Binder replacements against a 2Fe-2S cluster binding protein

The target is a 2Fe-2S iron-sulfur cluster binding domain-containing protein from Eubacteriales.

Target sequence, possibly one domain of the protein: MNDYRITDGATGEAFLCHSDENLLAAMRRSGKGPIKTGCFGGGCGVCKVRISDGRYHVFKKMSRAHISPEEEEQSIVLACCVKPLSNITLIKA

Starting minibinder: QKKKVKKAKKEYKKFIKKNKNKIEKNGLEEMVRSMWDNLEYYEKNGEDEDLAVEYFEDFKKFIRSL

In silico complex, binder last:
Amino acid sequence: MNDYRITDGATGEAFLCHSDENLLAAMRRSGKGPIKTGCFGGGCGVCKVRISDGRYHVFKKMSRAHISPEEEEQSIVLACCVKPLSNITLIKA
Amino acid sequence: QKKKVKKAKKEYKKFIKKNKNKIEKNGLEEMVRSMWDNLEYYEKNGEDEDLAVEYFEDFKKFIRSL
């Protein structure tokens, strides 16, 4: 299991995220970060962010009401639906 | 119109009314609006009703946990 650094692109502050942990859960565990807390289910759209650098995989279907295919192509995701494959830089979408 | 999502929308209204104080206390107004938009999207598009119901069930589980 790897730990990756997830960096807030606006502030430079970071939190650690396990490779098998979604980005929202990791931020909540660390107690700080830029992601709005959503319902963790992929349907509410509140945890929407842009990944400006890094690799990730989408492990849970993201609601098309909130993430269009075009947005997904631009690395706009729901943080509760993705897990890191590298260190990541994120900003608000 | 698909029955599952229409039924979920009716249940949603009751659920929000029952949990109004919890929603306000935790500042969840944006989440509540977004979940309604989610249900409306899947009702209009008529695809993936089971997925829409799953999103709503996860939402209820989250609210109940607060």

All structures and all shifts in binding described here are computed predictions, and none has been checked by experiment.

The first candidate carries S34G, in the binder's second helix. Ser34 rests against the target's Cys44 and hydrogen-bonds to its backbone, while its own backbone bonds to the target's His66. The predicted effect is positive, and this becomes the current lead. Gly34 keeps only the His66 bond, the binder's Glu30 reaches the target's Val46, and its Asn38 leaves the target's Ala65. Removing the side chain may let the helix settle more comfortably against the target's loops.

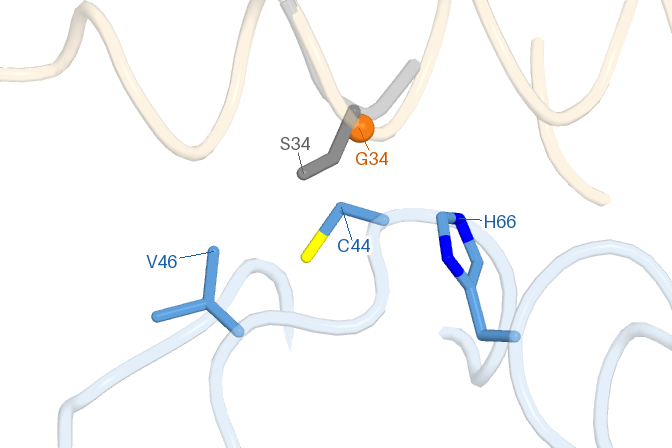
S34G near the target's Cys44, Val46 and His66, with the old side chain in gray, the new one in orange and target residues in blue. Each close-up shows one of several predicted models, with close polar atoms joined by dashes; a bond that most other predictions lack is treated as absent in the text.

Next comes F59I, in the third helix, where Phe59 only grazes the target's Cys39. The candidate ranks far worse than the current lead, even though Ile59 packs against Cys39. The contacts do not explain this. Possibly isoleucine, which branches close to the backbone, fits poorly within the binder itself.

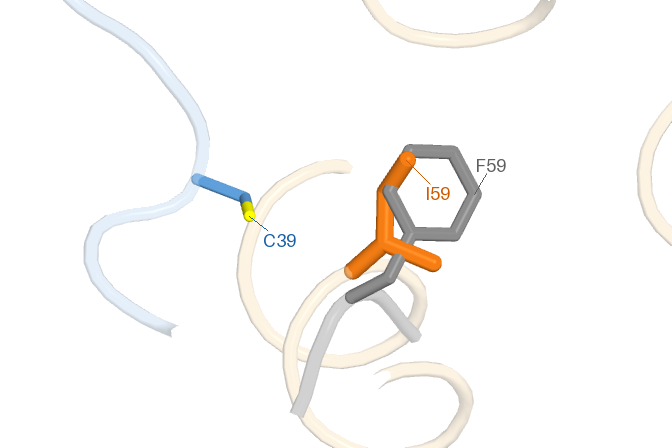
F59I beside the target's Cys39.

Y42R/D58E changes both helices. The binder's Tyr42 hydrogen-bonds to the backbone of the target's Arg64, and its Asp58 lies against the target's Gly41. The pair scores far below the current lead. Arg42 merely brushes Ser63 and Arg64, and Glu58 hardly reaches Gly41. A lost hydrogen bond and a positive charge near Arg64 could both be costly, but the two replacements cannot be judged separately.

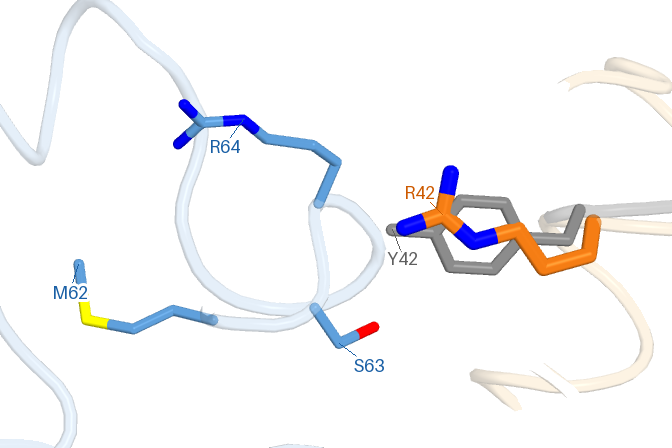
Y42R with the target's Met62, Ser63 and Arg64.

Y55I replaces a well-connected residue of the third helix. Tyr55 covers the target's Gly41, Gly42, Gly43 and Ser63, and hydrogen-bonds to the backbone of Lys61 and Ser63. This candidate ranks worse. Ile55 touches only Gly43, and the salt bridge from the binder's Glu30 to the target's Lys36 disappears. Glycines leave their backbone exposed, and a flat ring probably covers such a surface better than a short, branched side chain.

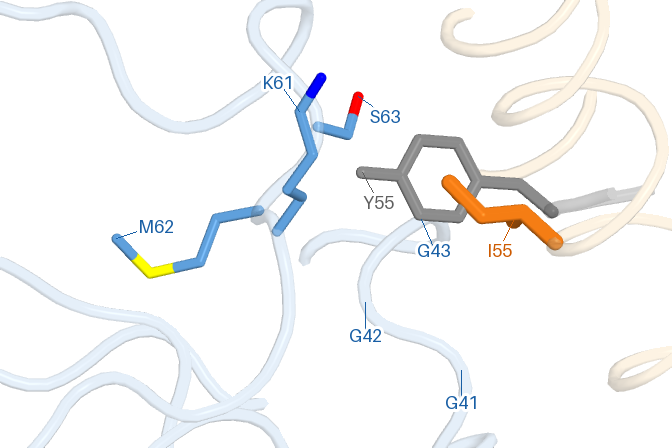
Y55I with the target's Gly41 to Gly43 and Lys61 to Ser63.

Y55R puts a long, charged side chain in place of the same tyrosine, which spans the target's glycines and Ser63. The predicted effect is negative. Arg55 retains Gly42, Gly43, Ser63 and the bond to the Lys61 backbone, but the binder's Phe62 comes away from the target's Cys39 and Phe40. Reach alone seems insufficient, perhaps because a flexible chain supports the interface less well than a ring.

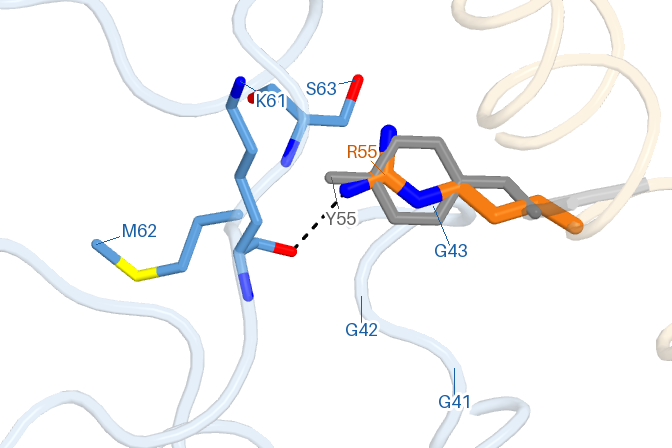
Y55R with the target's Gly41 to Gly43 and Lys61 to Ser63.

M31V/Y55E combines another replacement of that tyrosine with one in the second helix, where Met31 nestles against the target's Gly38, Cys39, Cys44 and Val46. The result scores below the current lead. Val31 keeps only Gly38 and Cys44, while Glu55 keeps Gly42 and Gly43 without the tyrosine's hydrogen bonds. Small gains and losses occur elsewhere. Both new residues cover less of the target, so either could be responsible.

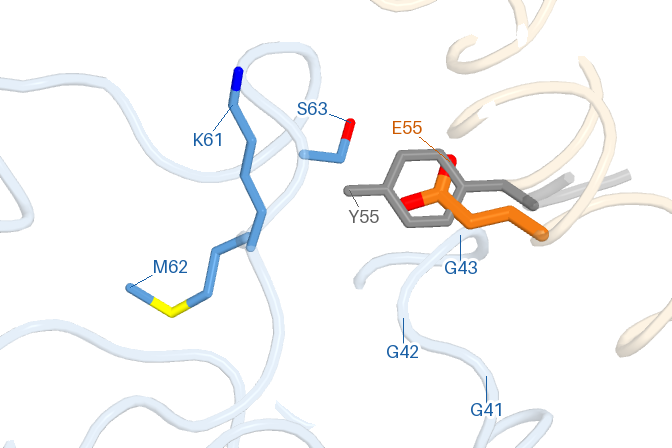
Y55E with the target's Gly41 to Gly43 and Lys61 to Ser63.

M31L/F59M exchanges hydrophobic residues at Met31, which sits on the patch around the target's Cys39 and Cys44, and at Phe59, which skims Cys39. The ranking is essentially unchanged, and the current lead stays. Leu31 holds Gly38, Cys39 and Cys44 but not Val46, and Met59 is as peripheral as the phenylalanine. Unless opposing effects cancel, both positions appear to accept a sizeable nonpolar side chain that does not branch next to the backbone.

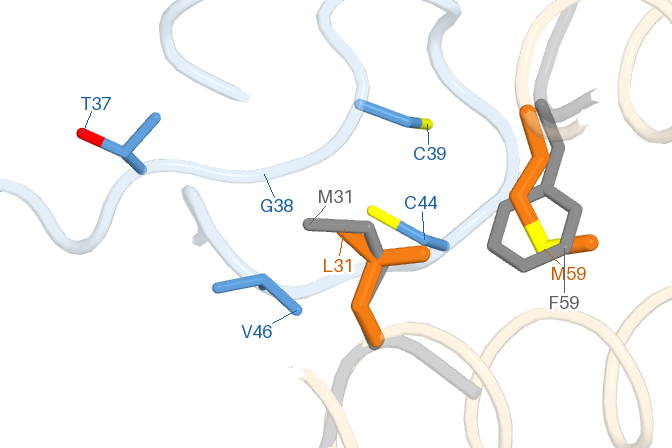
M31L/F59M with the target's Thr37, Gly38, Cys39, Cys44 and Val46.

Y55F/F62H alters two rings of the third helix. Tyr55 lies over the target's glycines and bonds to the Lys61 and Ser63 backbone, while Phe62 leans on the target's Cys39 and Phe40. The pair ranks better and becomes the current lead. Phe55 packs against Gly42, Gly43, Lys61, Met62 and Ser63. His62 keeps its predecessor's partners and adds a hydrogen bond to the Gly38 backbone. The binder's Met31, Met35 and Asn38 each give up some packing. The tyrosine's hydroxyl looks dispensable in this combination, though the gain cannot be assigned to either replacement.

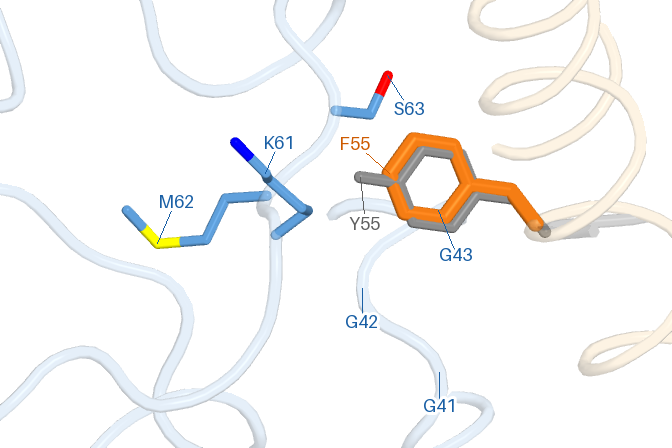
Y55F with the target's Gly41 to Gly43 and Lys61 to Ser63.

D37N/F55P changes Asp37, in light contact with the target's Ala65 and His66, and Phe55, which bridges the target's glycine loop and Lys61 to Ser63. The predicted effect is strongly negative. No reliable bound arrangement emerges, so there are no new contacts to read. Proline is the likelier cause, since it removes the ring and tends to disrupt a helix, but it is not tested alone.

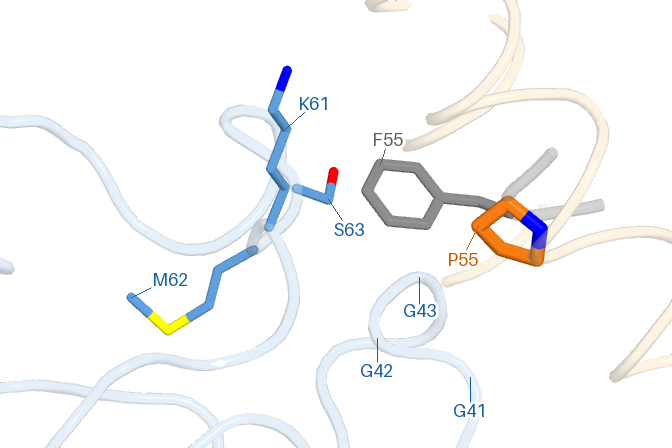
F55P with the target's Gly41 to Gly43 and Lys61 to Ser63.

M31Q places a polar side chain of similar length where Met31 now touches the target's Gly38, Cys39 and Cys44. It scores far below the current lead. Gln31 hydrogen-bonds to the Thr37 backbone and contacts Gly38, Cys44 and Val46, but loses Cys39. Burying an amide means stripping away its water, and the new bond probably does not repay that cost on a patch that accepts methionine and leucine.

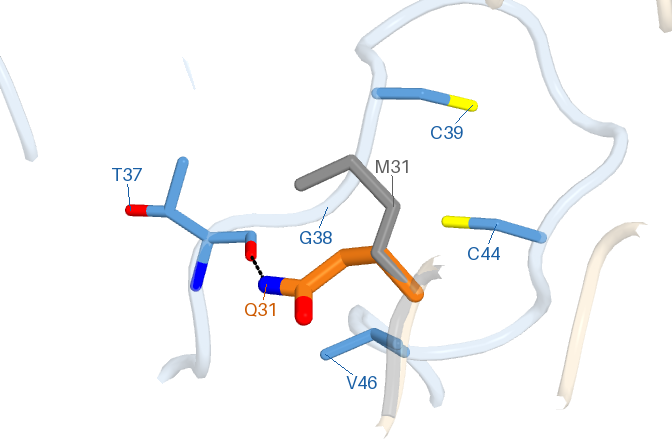
M31Q with the target's Thr37, Gly38, Cys39, Cys44 and Val46.

Y41I/Y42W replaces neighboring tyrosines in the second helix. Tyr41 rests on the target's Arg64 and Ala65, and Tyr42 touches Ser63 and bonds to the Arg64 backbone. This candidate ranks far worse, and its position on the target cannot be modelled with confidence. Isoleucine offers less flat surface, and tryptophan is bulkier and lacks the hydroxyl, so either might unsettle this edge of the interface.

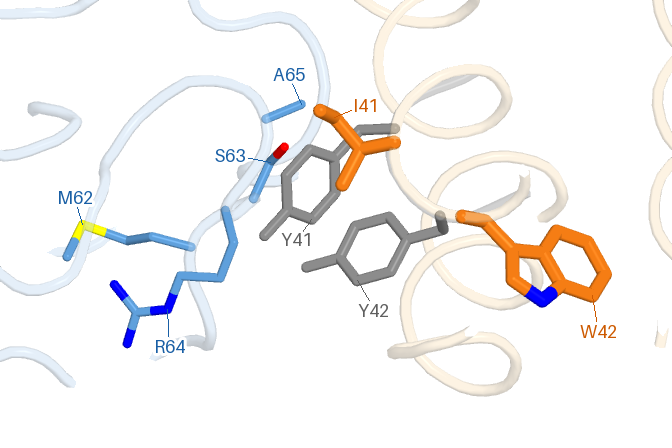
Y41I/Y42W with the target's Met62, Ser63, Arg64 and Ala65.

F55D swaps the ring lying across the target's Gly42, Gly43 and Lys61 to Ser63 for a small acid. The predicted effect is sharply negative. Asp55 keeps only Gly43 of those partners. It forms a salt bridge with the target's Lys60, and the binder's Asp48 forms another with Lys61. Charge pairs exposed to water often contribute little, and these apparently cannot make up for the ring's broad packing.

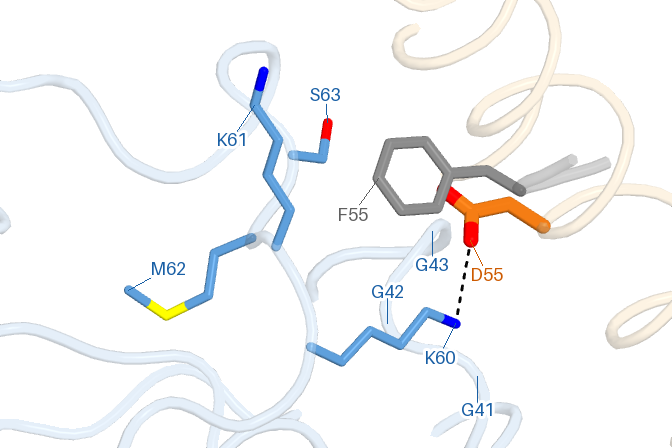
F55D with the target's Gly41 to Gly43 and Lys60 to Ser63.

F59I now appears on the lead that carries Phe55 and His62, where Phe59 still makes only glancing contact with the target's Cys39. It ranks far worse here too. Ile59 packs on Cys39 and the binder's Phe55 gains the target's Gly41, so the contacts again offer no explanation. With methionine apparently tolerated, isoleucine's shape seems a more plausible problem than the loss of aromatic character.

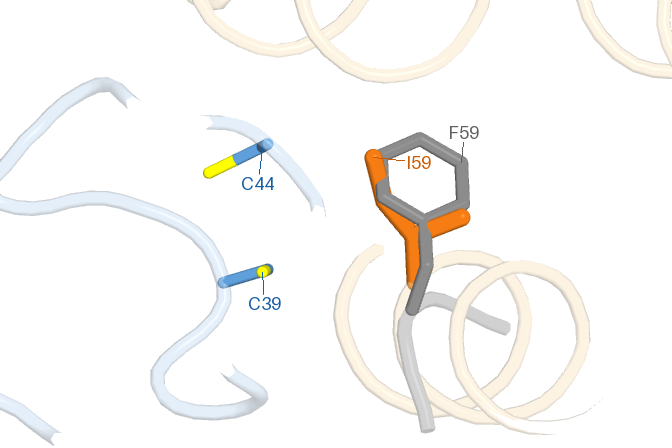
F59I near the target's Cys39 and Cys44.

E30Q removes the charge from Glu30 in the second helix, which pairs with the target's Lys36 and touches Val46. The predicted effect is neutral, and the replacement is not kept. Gln30 retains Val46 without the salt bridge, suggesting that this charge pair adds little.

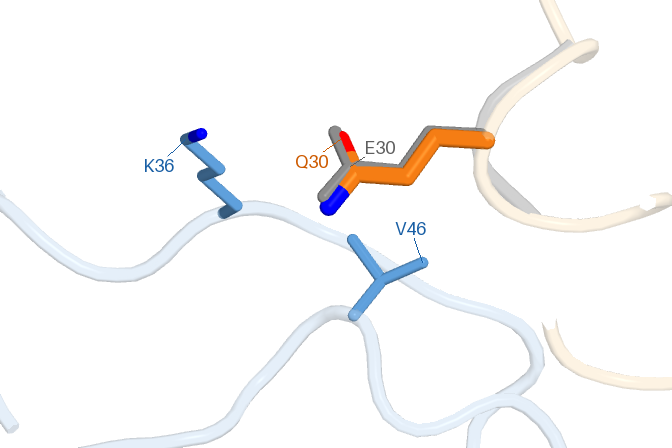
E30Q with the target's Lys36 and Val46.

N38S shortens a residue of the second helix, Asn38, which hydrogen-bonds to the target's Ser63. The candidate scores above the current lead and takes its place. Ser38 keeps that bond and adds others to the target's His66 and the Gly43 backbone. The binder's Asp58 and Phe59 also settle against the target's Gly41 and Cys39, respectively. A compact hydroxyl can both donate and accept hydrogen bonds, and it probably fits between these loops better than the larger amide.

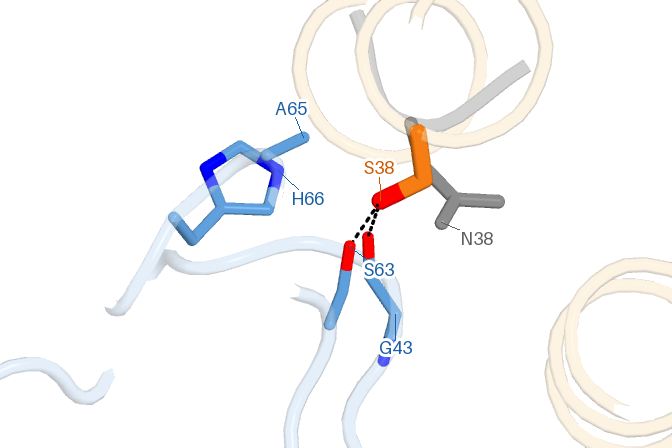
N38S with the target's Gly43, Ser63, Ala65 and His66.

D37K/E43D involves two residues of the second helix. Asp37 brushes the target's Ala65 and His66, while Glu43 has no lasting contact. The pair scores about level with the current lead and is not carried forward. Lys37 packs on Ala65 and His66, Asp43 stays clear of the target, and the binder's Phe59 slips off Cys39. Even a charge reversal seems acceptable at position 37, presumably because it lies at the rim.

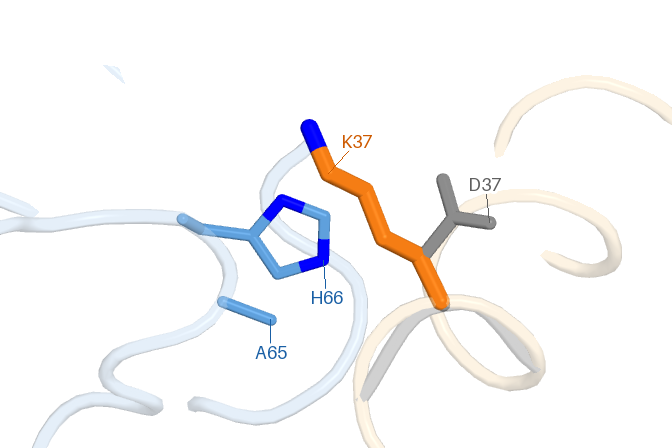
D37K with the target's Ala65 and His66.

R33S trims Arg33, a residue of the second helix with no steady partner on the target. The ranking hardly moves, and the current lead is retained. Ser33 finds no partner either, as expected for a side chain that probably faces solvent.

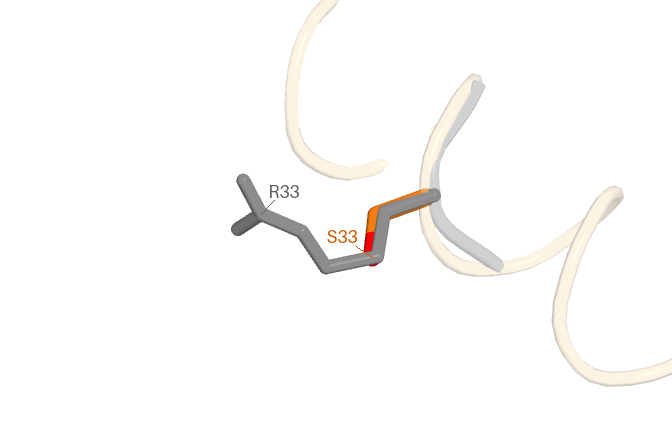
R33S, with no target residue close enough to be drawn.

S38N/Y42H restores asparagine at Ser38, which bonds to the target's Gly43, Ser63 and His66, and replaces Tyr42, which touches Ser63 and bonds to the Arg64 backbone. The predicted effect is strongly negative. Asn38 keeps only the Ser63 bond, and His42 just skims Ser63, Arg64 and Ala65. The binder's Asp58 also loses the target's Gly41 and Lys60. Undoing an earlier gain likely explains part of the drop, and histidine may be too short to reproduce the tyrosine's bond.

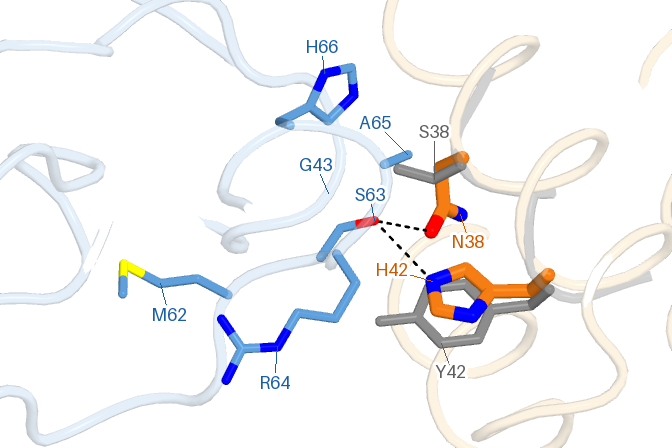
S38N/Y42H with the target's Gly43 and Met62 to His66.

The best design overall carries S34G/N38S/Y55F/F62H. It ranks far better than the starting binder, and its interface is predicted with confidence.

Final sequence: QKKKVKKAKKEYKKFIKKNKNKIEKNGLEEMVRGMWDSLEYYEKNGEDEDLAVEFFEDFKKHIRSL

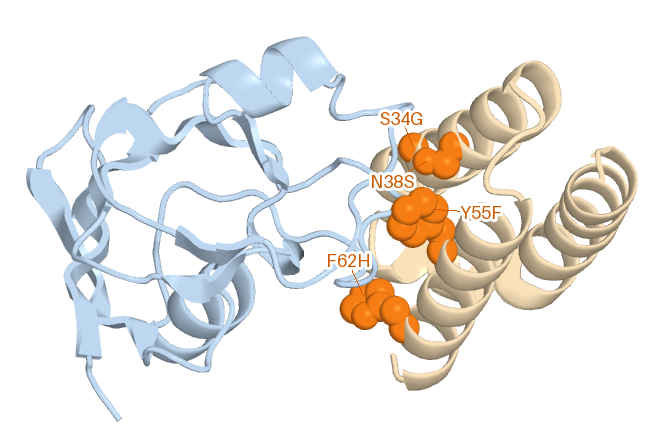
The whole final complex, with the target in pale blue, the binder in pale orange and side chains that differ from the start as orange spheres.

Against this target, the predictions favor two helices fitted closely to the loops from Lys36 to Val46 and from Lys60 to His66. On the binder, they favor small residues at the center: glycine at 34, whose backbone bonds to the target's His66, and serine at 38, whose hydroxyl links the two loops. Around these they favor an aromatic ring at 55 over the target's glycines, and methionine or probably leucine at 31 on the cysteine patch. Phenylalanine or probably methionine suits 59. Histidine at 62 lies against the target's Cys39 and Phe40, although it arrives only together with Phe55 and its bond to Gly38 is absent from the final model. The binder's Tyr41 and Tyr42, beside the target's Arg64, look worth keeping, with the caution that they are only ever changed in paired replacements.

The predictions disfavor isoleucine at 59, glutamine at 31, and nonaromatic residues at 55, especially a short acid or, probably, proline. Binder positions 33, 37 and 43 appear permissive, as does the charge at 30. Added salt bridges or hydrogen bonds are not predicted to compensate when a replacement gives up well-fitted nonpolar packing.